A nanobody against the UPF0235 protein HQN60_08610 from Deefgea

The site on this Deefgea protein, HQN60_08610, posed a mixed chemical problem. Helices presented small nonpolar side chains among polar ones, a neighbouring strand exposed backbone groups that could take hydrogen bonds, and a loop carried an acid and an amide. A binder had to cover the greasy parts without leaving polar groups buried and unpaired.

Target sequence: MAHNRWFTQNGTTLTLRLHVQASGKKTECIGYYGDALKIRVATPPVSHKMNVCLVTWLADQFGVRPQQVGLNSGENSQNKVFTITGSKVSPEKLNPA

Starting nanobody: QVQLQESGGGLVQPGGSLRLSCAASGTLSSLPIMGWYRQAPGKERELVASIFNTGTTSYAESVEGRFTISRDNVKNTLYLQMNSLKPEDTAMYYCRDDLSGSWGQGTQVTVSS

Folding the sequences together gives this model.
Amino acid sequence: MAHNRWFTQNGTTLTLRLHVQASGKKTECIGYYGDALKIRVATPPVSHKMNVCLVTWLADQFGVRPQQVGLNSGENSQNKVFTITGSKVSPEKLNPA
Amino acid sequence: QVQLQESGGGLVQPGGSLRLSCAASGTLSSLPIMGWYRQAPGKERELVASIFNTGTTSYAESVEGRFTISRDNVKNTLYLQMNSLKPEDTAMYYCRDDLSGSWGQGTQVTVSS
Repeated sequence: MAHNRWFTQNGTTLTLRLHVQASGKKTECIGYYGDALKIRVATPPVSHKMNVCLVTWLADQFGVRPQQVGLNSGENSQNKVFTITGSKVSPEKLNPA
Repeated sequence: QVQLQESGGGLVQPGGSLRLSCAASGTLSSLPIMGWYRQAPGKERELVASIFNTGTTSYAESVEGRFTISRDNVKNTLYLQMNSLKPEDTAMYYCRDDLSGSWGQGTQVTVSS
């Protein structure tokens, strides 16, 4: 069974590959998309609003402050790369069942 | 809670340049997302440019290639360099901490035709 590798870790820094879509319901992990974790984001389909929501949501999921979450690429794309610094939470807790 | 103060607006001819500044009362580098917005008379406030604490930037299509957002964490200041200004760029410009929703007071930019 193939194991999707949507994250990498270098020291205290996690790099997350996300594939995002807007839904207007709630923000949640809904599966995999290639080497990315697929996230439904509870915002209108506006990239900036999705990016702001994801900063807050990721900070909460990884038990860090928002300043520890960074958007590295994909600001105007469904395919986004974020970094998380200083988290003690395993990203595997977000893996879809 | 962060206090933001814009400056650098003014009257400029079409094709001219201005540099807007936004001084922050808190540590700018701890604000994960900052943006410049503008509001022309009778229009809704719109996002012009944004910058993340990683240095990643994004621009509205109408200003891409002409405007540059940047920040100086030593001076604790956010900037908007505006080149090749057009009459349609006339607006009140605001900086914003997008996470908290805090706004500055705004600075007027007027491009006379």

Both chains are numbered sequentially, with no antibody numbering scheme. Every structure and every effect described here came from computational prediction, and none was measured.

In the starting model, the nanobody's CDR1 lay against target V52, V55, P66 and Q67. CDR2 ran along the target strand around L71 and reached E75 and N76 in the loop beyond. CDR3 met target H48 and P66, and framework residue L47 also rested on H48. Mutations below are always in the nanobody, and each variant was made from the current lead and compared with it.

1. The first variant combined F52T and T54Y in CDR2. F52 had rested against target N51 and L71, while T54 had touched G70 and L71 and hydrogen-bonded to the L71 backbone. The pair was a far poorer predicted binder, and no reliable complex emerged. Removing an aromatic ring may have left a gap, and a tyrosine may have been too large so close to the strand, but the two effects could not be separated.

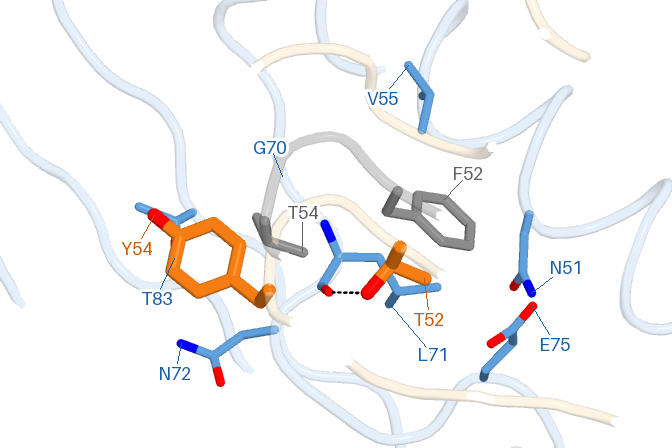
F52T and T54Y near target N51, G70 and L71, with old side chains in gray, new ones in orange and target residues in blue. Dashes in these pictures mark polar contacts in a single prediction; a bond that most other predictions lack is treated as absent in the text.

2. S30K replaced a CDR1 serine that touched target Q67. Predicted binding was essentially unchanged, and the starting design remained the lead. The lysine touched the same glutamine and found no new partner, which suggested a peripheral position where a long charged side chain could point into solvent.

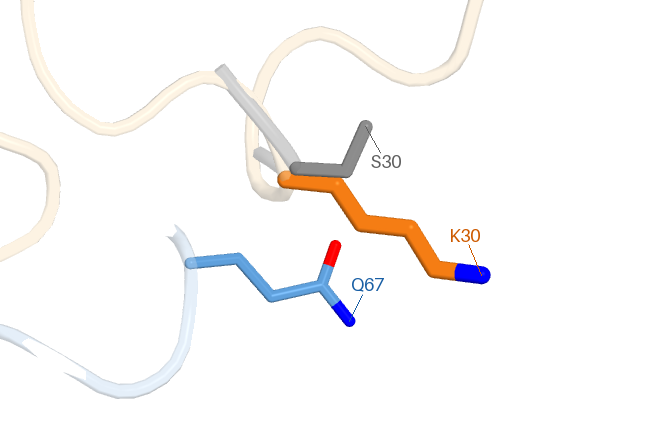
S30K beside target Q67.

3. I33V in CDR1 was paired with F52I in CDR2. I33 had covered the helical V52 and V55 of the target, next to where F52 met N51 and L71. Together they brought a large predicted loss, and the model could not place the nanobody with confidence. Both mutations kept a hydrophobic side chain but made it smaller, so lost nonpolar volume was a plausible cause, though neither could be blamed individually.

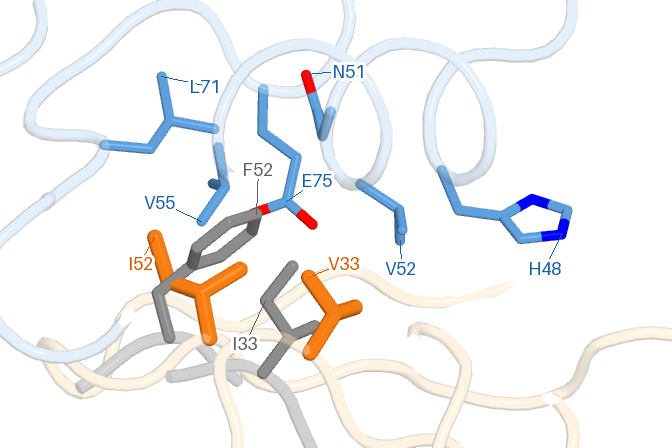
I33V and F52I with target N51, V52, V55 and L71.

4. T56V exchanged a hydroxyl for a methyl group in CDR2, where the threonine had hydrogen-bonded to the backbone of target L71 and N72 and touched E75. This variant was a better predicted binder and became the current lead. The valine gave up the hydrogen bonds and lay against N72 and E75. An interfacial hydrogen bond has to repay the cost of stripping water from its partners, and here a nonpolar group of the same shape may have been the better bargain.

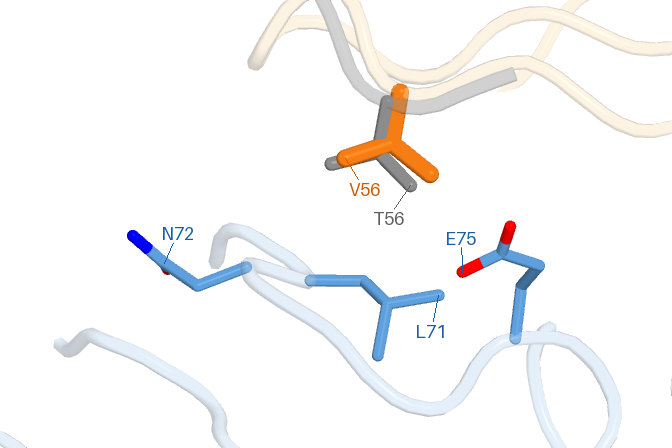
T56V with target L71, N72 and E75.

5. N53V in CDR2 came together with L99P in CDR3. In the lead, N53 hydrogen-bonded to the backbone of target Q67 and V69, and L99 touched P66. The combination was predicted to impair binding severely and left no dependable binding geometry. Valine has no polar side-chain group to offer a backbone, and proline could have distorted CDR3. Either might have been enough.

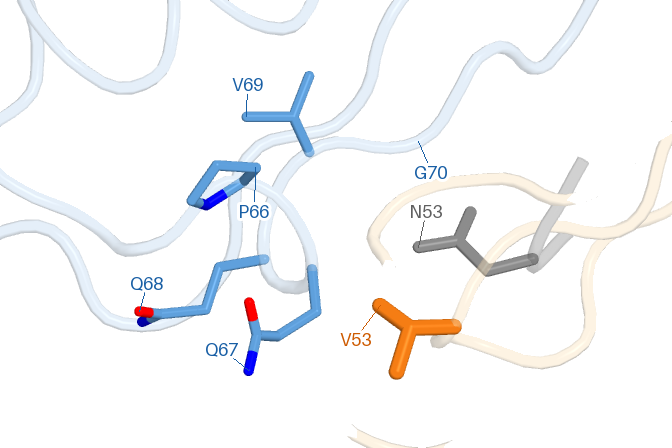
N53V near target Q67 and V69.

6. L99N put an amide of similar size in place of the leucine that met target P66. The result was a predicted loss, and the lead stood. The asparagine still reached P66 but gained no hydrogen bond to the target, so it probably paid for partial burial beside a nonpolar ring and got little back.

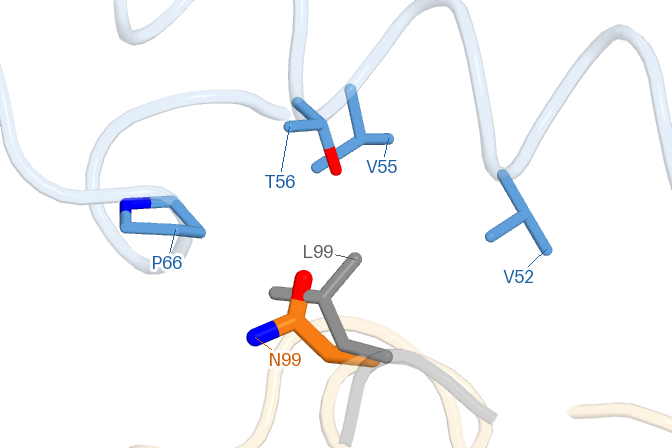
L99N with target V52, V55, T56 and P66.

7. I33Q changed only the CDR1 isoleucine that sat over target V52 and V55. Predicted binding fell sharply, with no trustworthy arrangement of the two chains. Valine side chains offer an amide nothing to pair with, so the likely reading was that this part of the helix needed a hydrophobic partner.

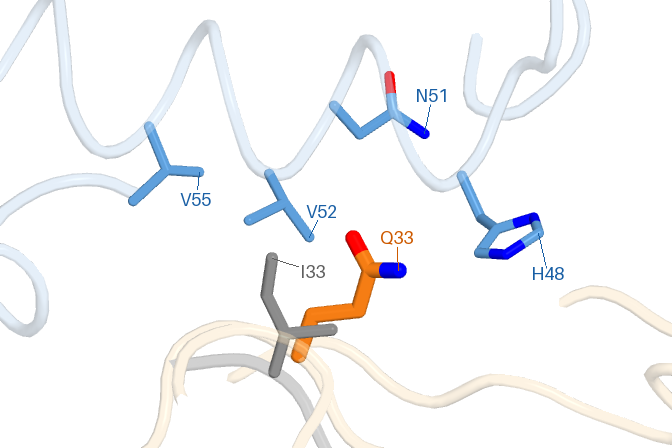
I33Q facing target V52 and V55.

8. S58R lengthened a CDR2 serine that hydrogen-bonded to target N76. The variant was a poorer predicted binder and was set aside. Yet the arginine kept a hydrogen bond to N76, lay along E75 and formed a salt bridge with it, while nanobody V56 picked up a contact with L71. These contacts did not explain the loss. Possibly an exposed salt bridge returned too little for immobilising so flexible a side chain.

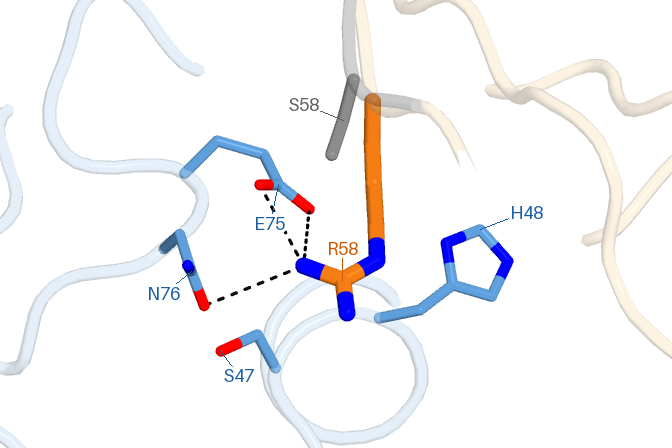
S58R with target E75 and N76.

9. L99W placed a large aromatic ring system at the CDR3 position where leucine touched target P66. A large predicted loss followed. The tryptophan spread over target V55, T56 and P66, so it did not lack for contact. Its rigid bulk may have strained the loop or the fit of the surrounding interface.

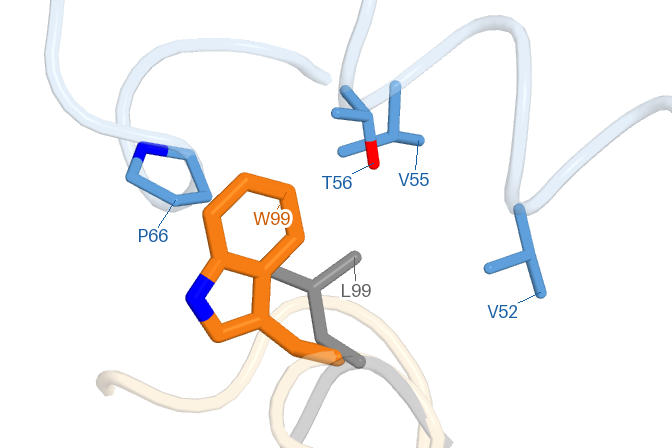
L99W against target V55, T56 and P66.

10. D98N neutralised the CDR3 aspartate that both hydrogen-bonded to target H48 and lay against it. This was predicted to impair binding greatly, and the complex could no longer be modelled with confidence. Since asparagine has nearly the same shape, the result pointed to the carboxylate itself. It can accept a hydrogen bond through either oxygen, and would also attract the histidine if that were protonated.

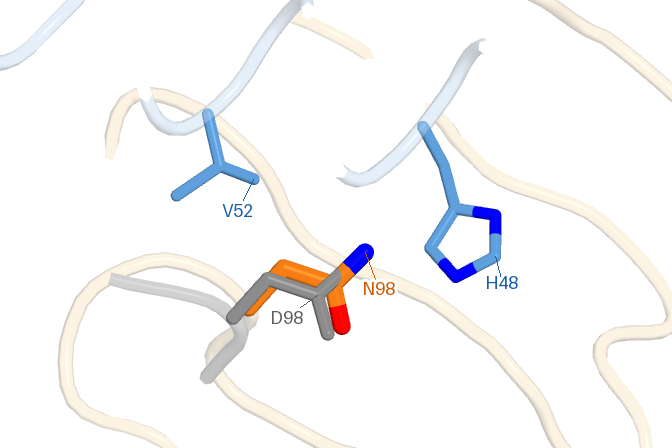
D98N with target H48 and V52.

11. L99I moved the branch point of the side chain that touched target P66, leaving its size the same. It gave a predicted gain and joined T56V in the current lead. The isoleucine reached target V55 and T56 as well as P66, while nanobody D98 lost its close packing with H48 but kept the hydrogen bond. Tryptophan had touched the same residues, so the advantage probably lay in covering them with a compact aliphatic group.

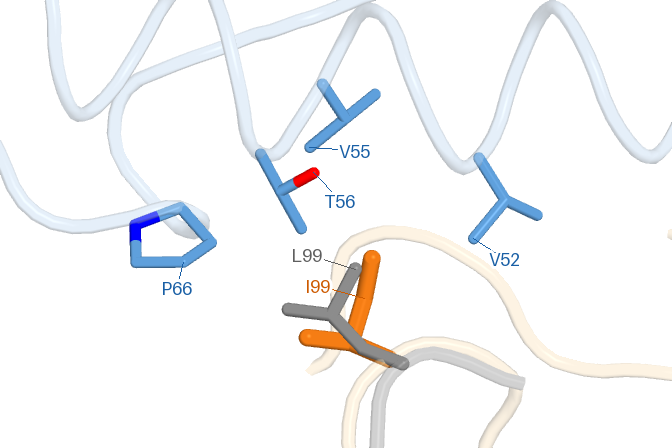
L99I against target V55, T56 and P66.

12. S30T was combined with F52I. In the lead, S30 only grazed target Q67, whereas F52 still lay against N51 and L71. The variant was a much poorer predicted binder, with an uncertain placement on the target. Suspicion fell mainly on F52I, because position 30 had tolerated lysine and every variant lacking the phenylalanine had fared badly. It remained an inference, since F52 was never mutated alone.

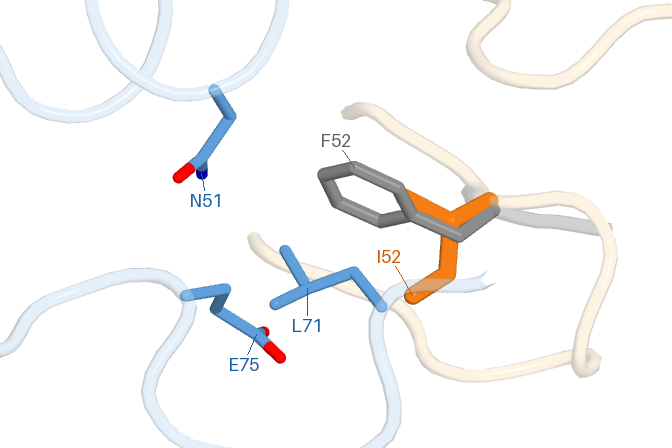
F52I with target N51, L71 and E75.

13. S58T and D98E each added a carbon while keeping the functional group. S58 had hydrogen-bonded to target N76, and D98 to H48. The pair was predicted to improve binding, and both mutations were carried into the current lead. T58 touched E75 and no longer bonded to N76. E98 kept the hydrogen bond to H48 and also lay against H48 and target V52, although a hydrogen bond from framework Y37 to H48 disappeared. The longer acid may have fitted the helix better, or the threonine's methyl may have helped at the loop; the credit could not be divided.

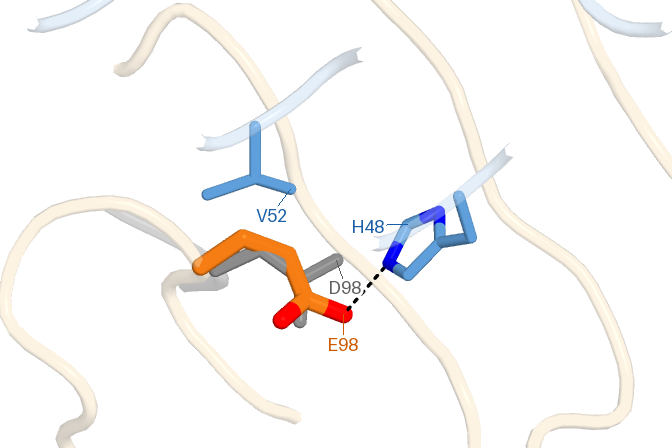
D98E with target H48 and V52.

14. I99L restored the original leucine in the new background, where isoleucine was touching target V55, T56 and P66. The reversion was predicted to impair binding, so I99 stayed. Leucine kept V55 and P66 but missed the target's T56. Isoleucine had now been favored in two backgrounds, which supported the idea that its branching suited this surface.

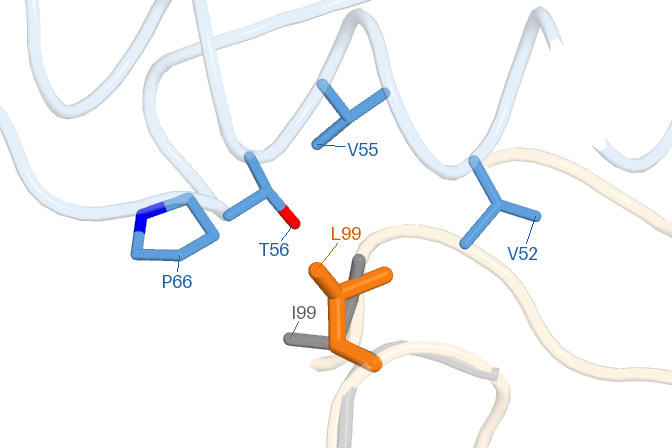
I99L with target V55, T56 and P66.

15. S50R put a long cationic side chain at a CDR2 serine that made only marginal contact with target H48. The predicted loss was large, and no convincing complex was obtained. Slight contact need not mean spare room: the arginine may have crowded the histidine or competed for the nearby carboxylate of nanobody E98.

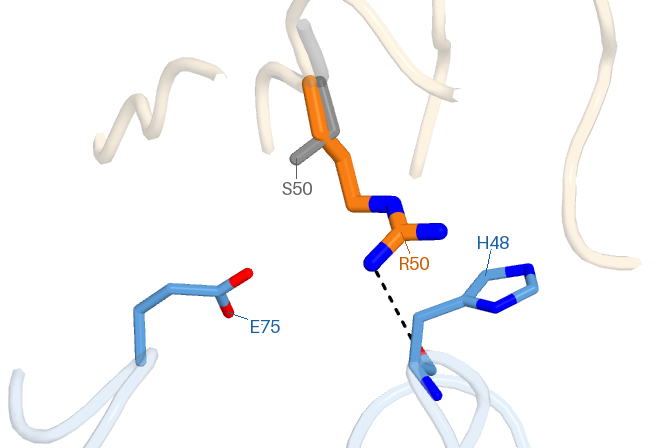
S50R near target H48 and E75.

16. T57Y introduced an aromatic ring at a CDR2 threonine that only brushed target E75. It made a poorer predicted binder and was not kept. The tyrosine was no more engaged with E75 than the threonine had been, so the contacts offered no explanation. An indirect effect on the shape of CDR2 was possible.

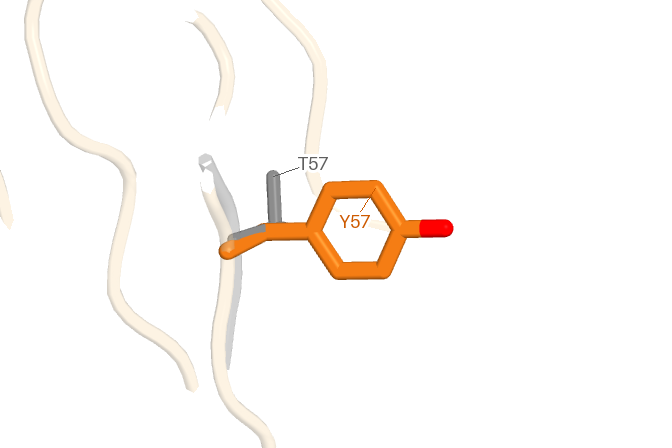
T57Y, with no target residue close enough to be drawn.

17. P32L replaced the CDR1 proline that nestled against target V55, P66 and Q67. The model predicted a large loss of binding. Leucine kept P66 and Q67 but lost V55, and the disturbance spread: nanobody N53 lost its hydrogen bond to the Q67 backbone, and I99 lost contact with V55. The compact, rigid proline had probably let all three loops settle against the target together.

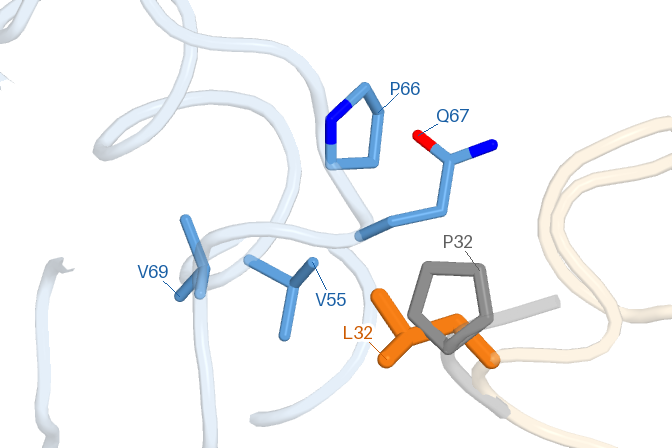
P32L with target V55, P66, Q67 and V69.

The best design overall was variant 13, carrying T56V, S58T, D98E and L99I. It was a far better predicted binder than the starting nanobody, and its interface was modelled with confidence.

Final nanobody: QVQLQESGGGLVQPGGSLRLSCAASGTLSSLPIMGWYRQAPGKERELVASIFNTGVTTYAESVEGRFTISRDNVKNTLYLQMNSLKPEDTAMYYCRDEISGSWGQGTQVTVSS

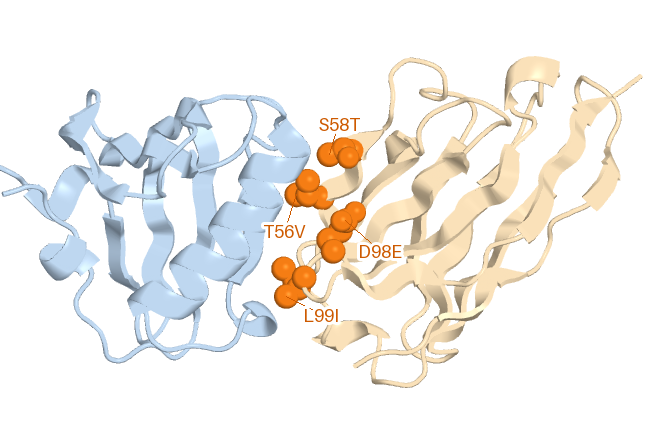
The whole final complex, with the target in pale blue, the nanobody in pale orange and the side chains that differ from the start as orange spheres.

The predictions favored a binder that covered the target's V52, V55, T56 and P66 with compact nonpolar side chains: proline at nanobody position 32 and isoleucine at 33 and 99. They favored an acid at 98 facing target H48, with glutamate in the best design. Along the target strand, that design kept F52 against N51 and L71, and N53 and T54 as backbone hydrogen-bond partners, although these three were only ever mutated in combination with something else. Toward target N72 and E75, valine was preferred to threonine at 56, and threonine at 58 was supported only together with E98. Position 30 tolerated lysine without benefit.

The changes to avoid, by the same predictions, were amides at 33, 98 or 99, leucine at 32, arginine at 50 or 58, and large aromatic rings at 57 or 99. Every predicted gain came from small adjustments of shape or polarity at positions already in contact, and none from adding a bulky side chain.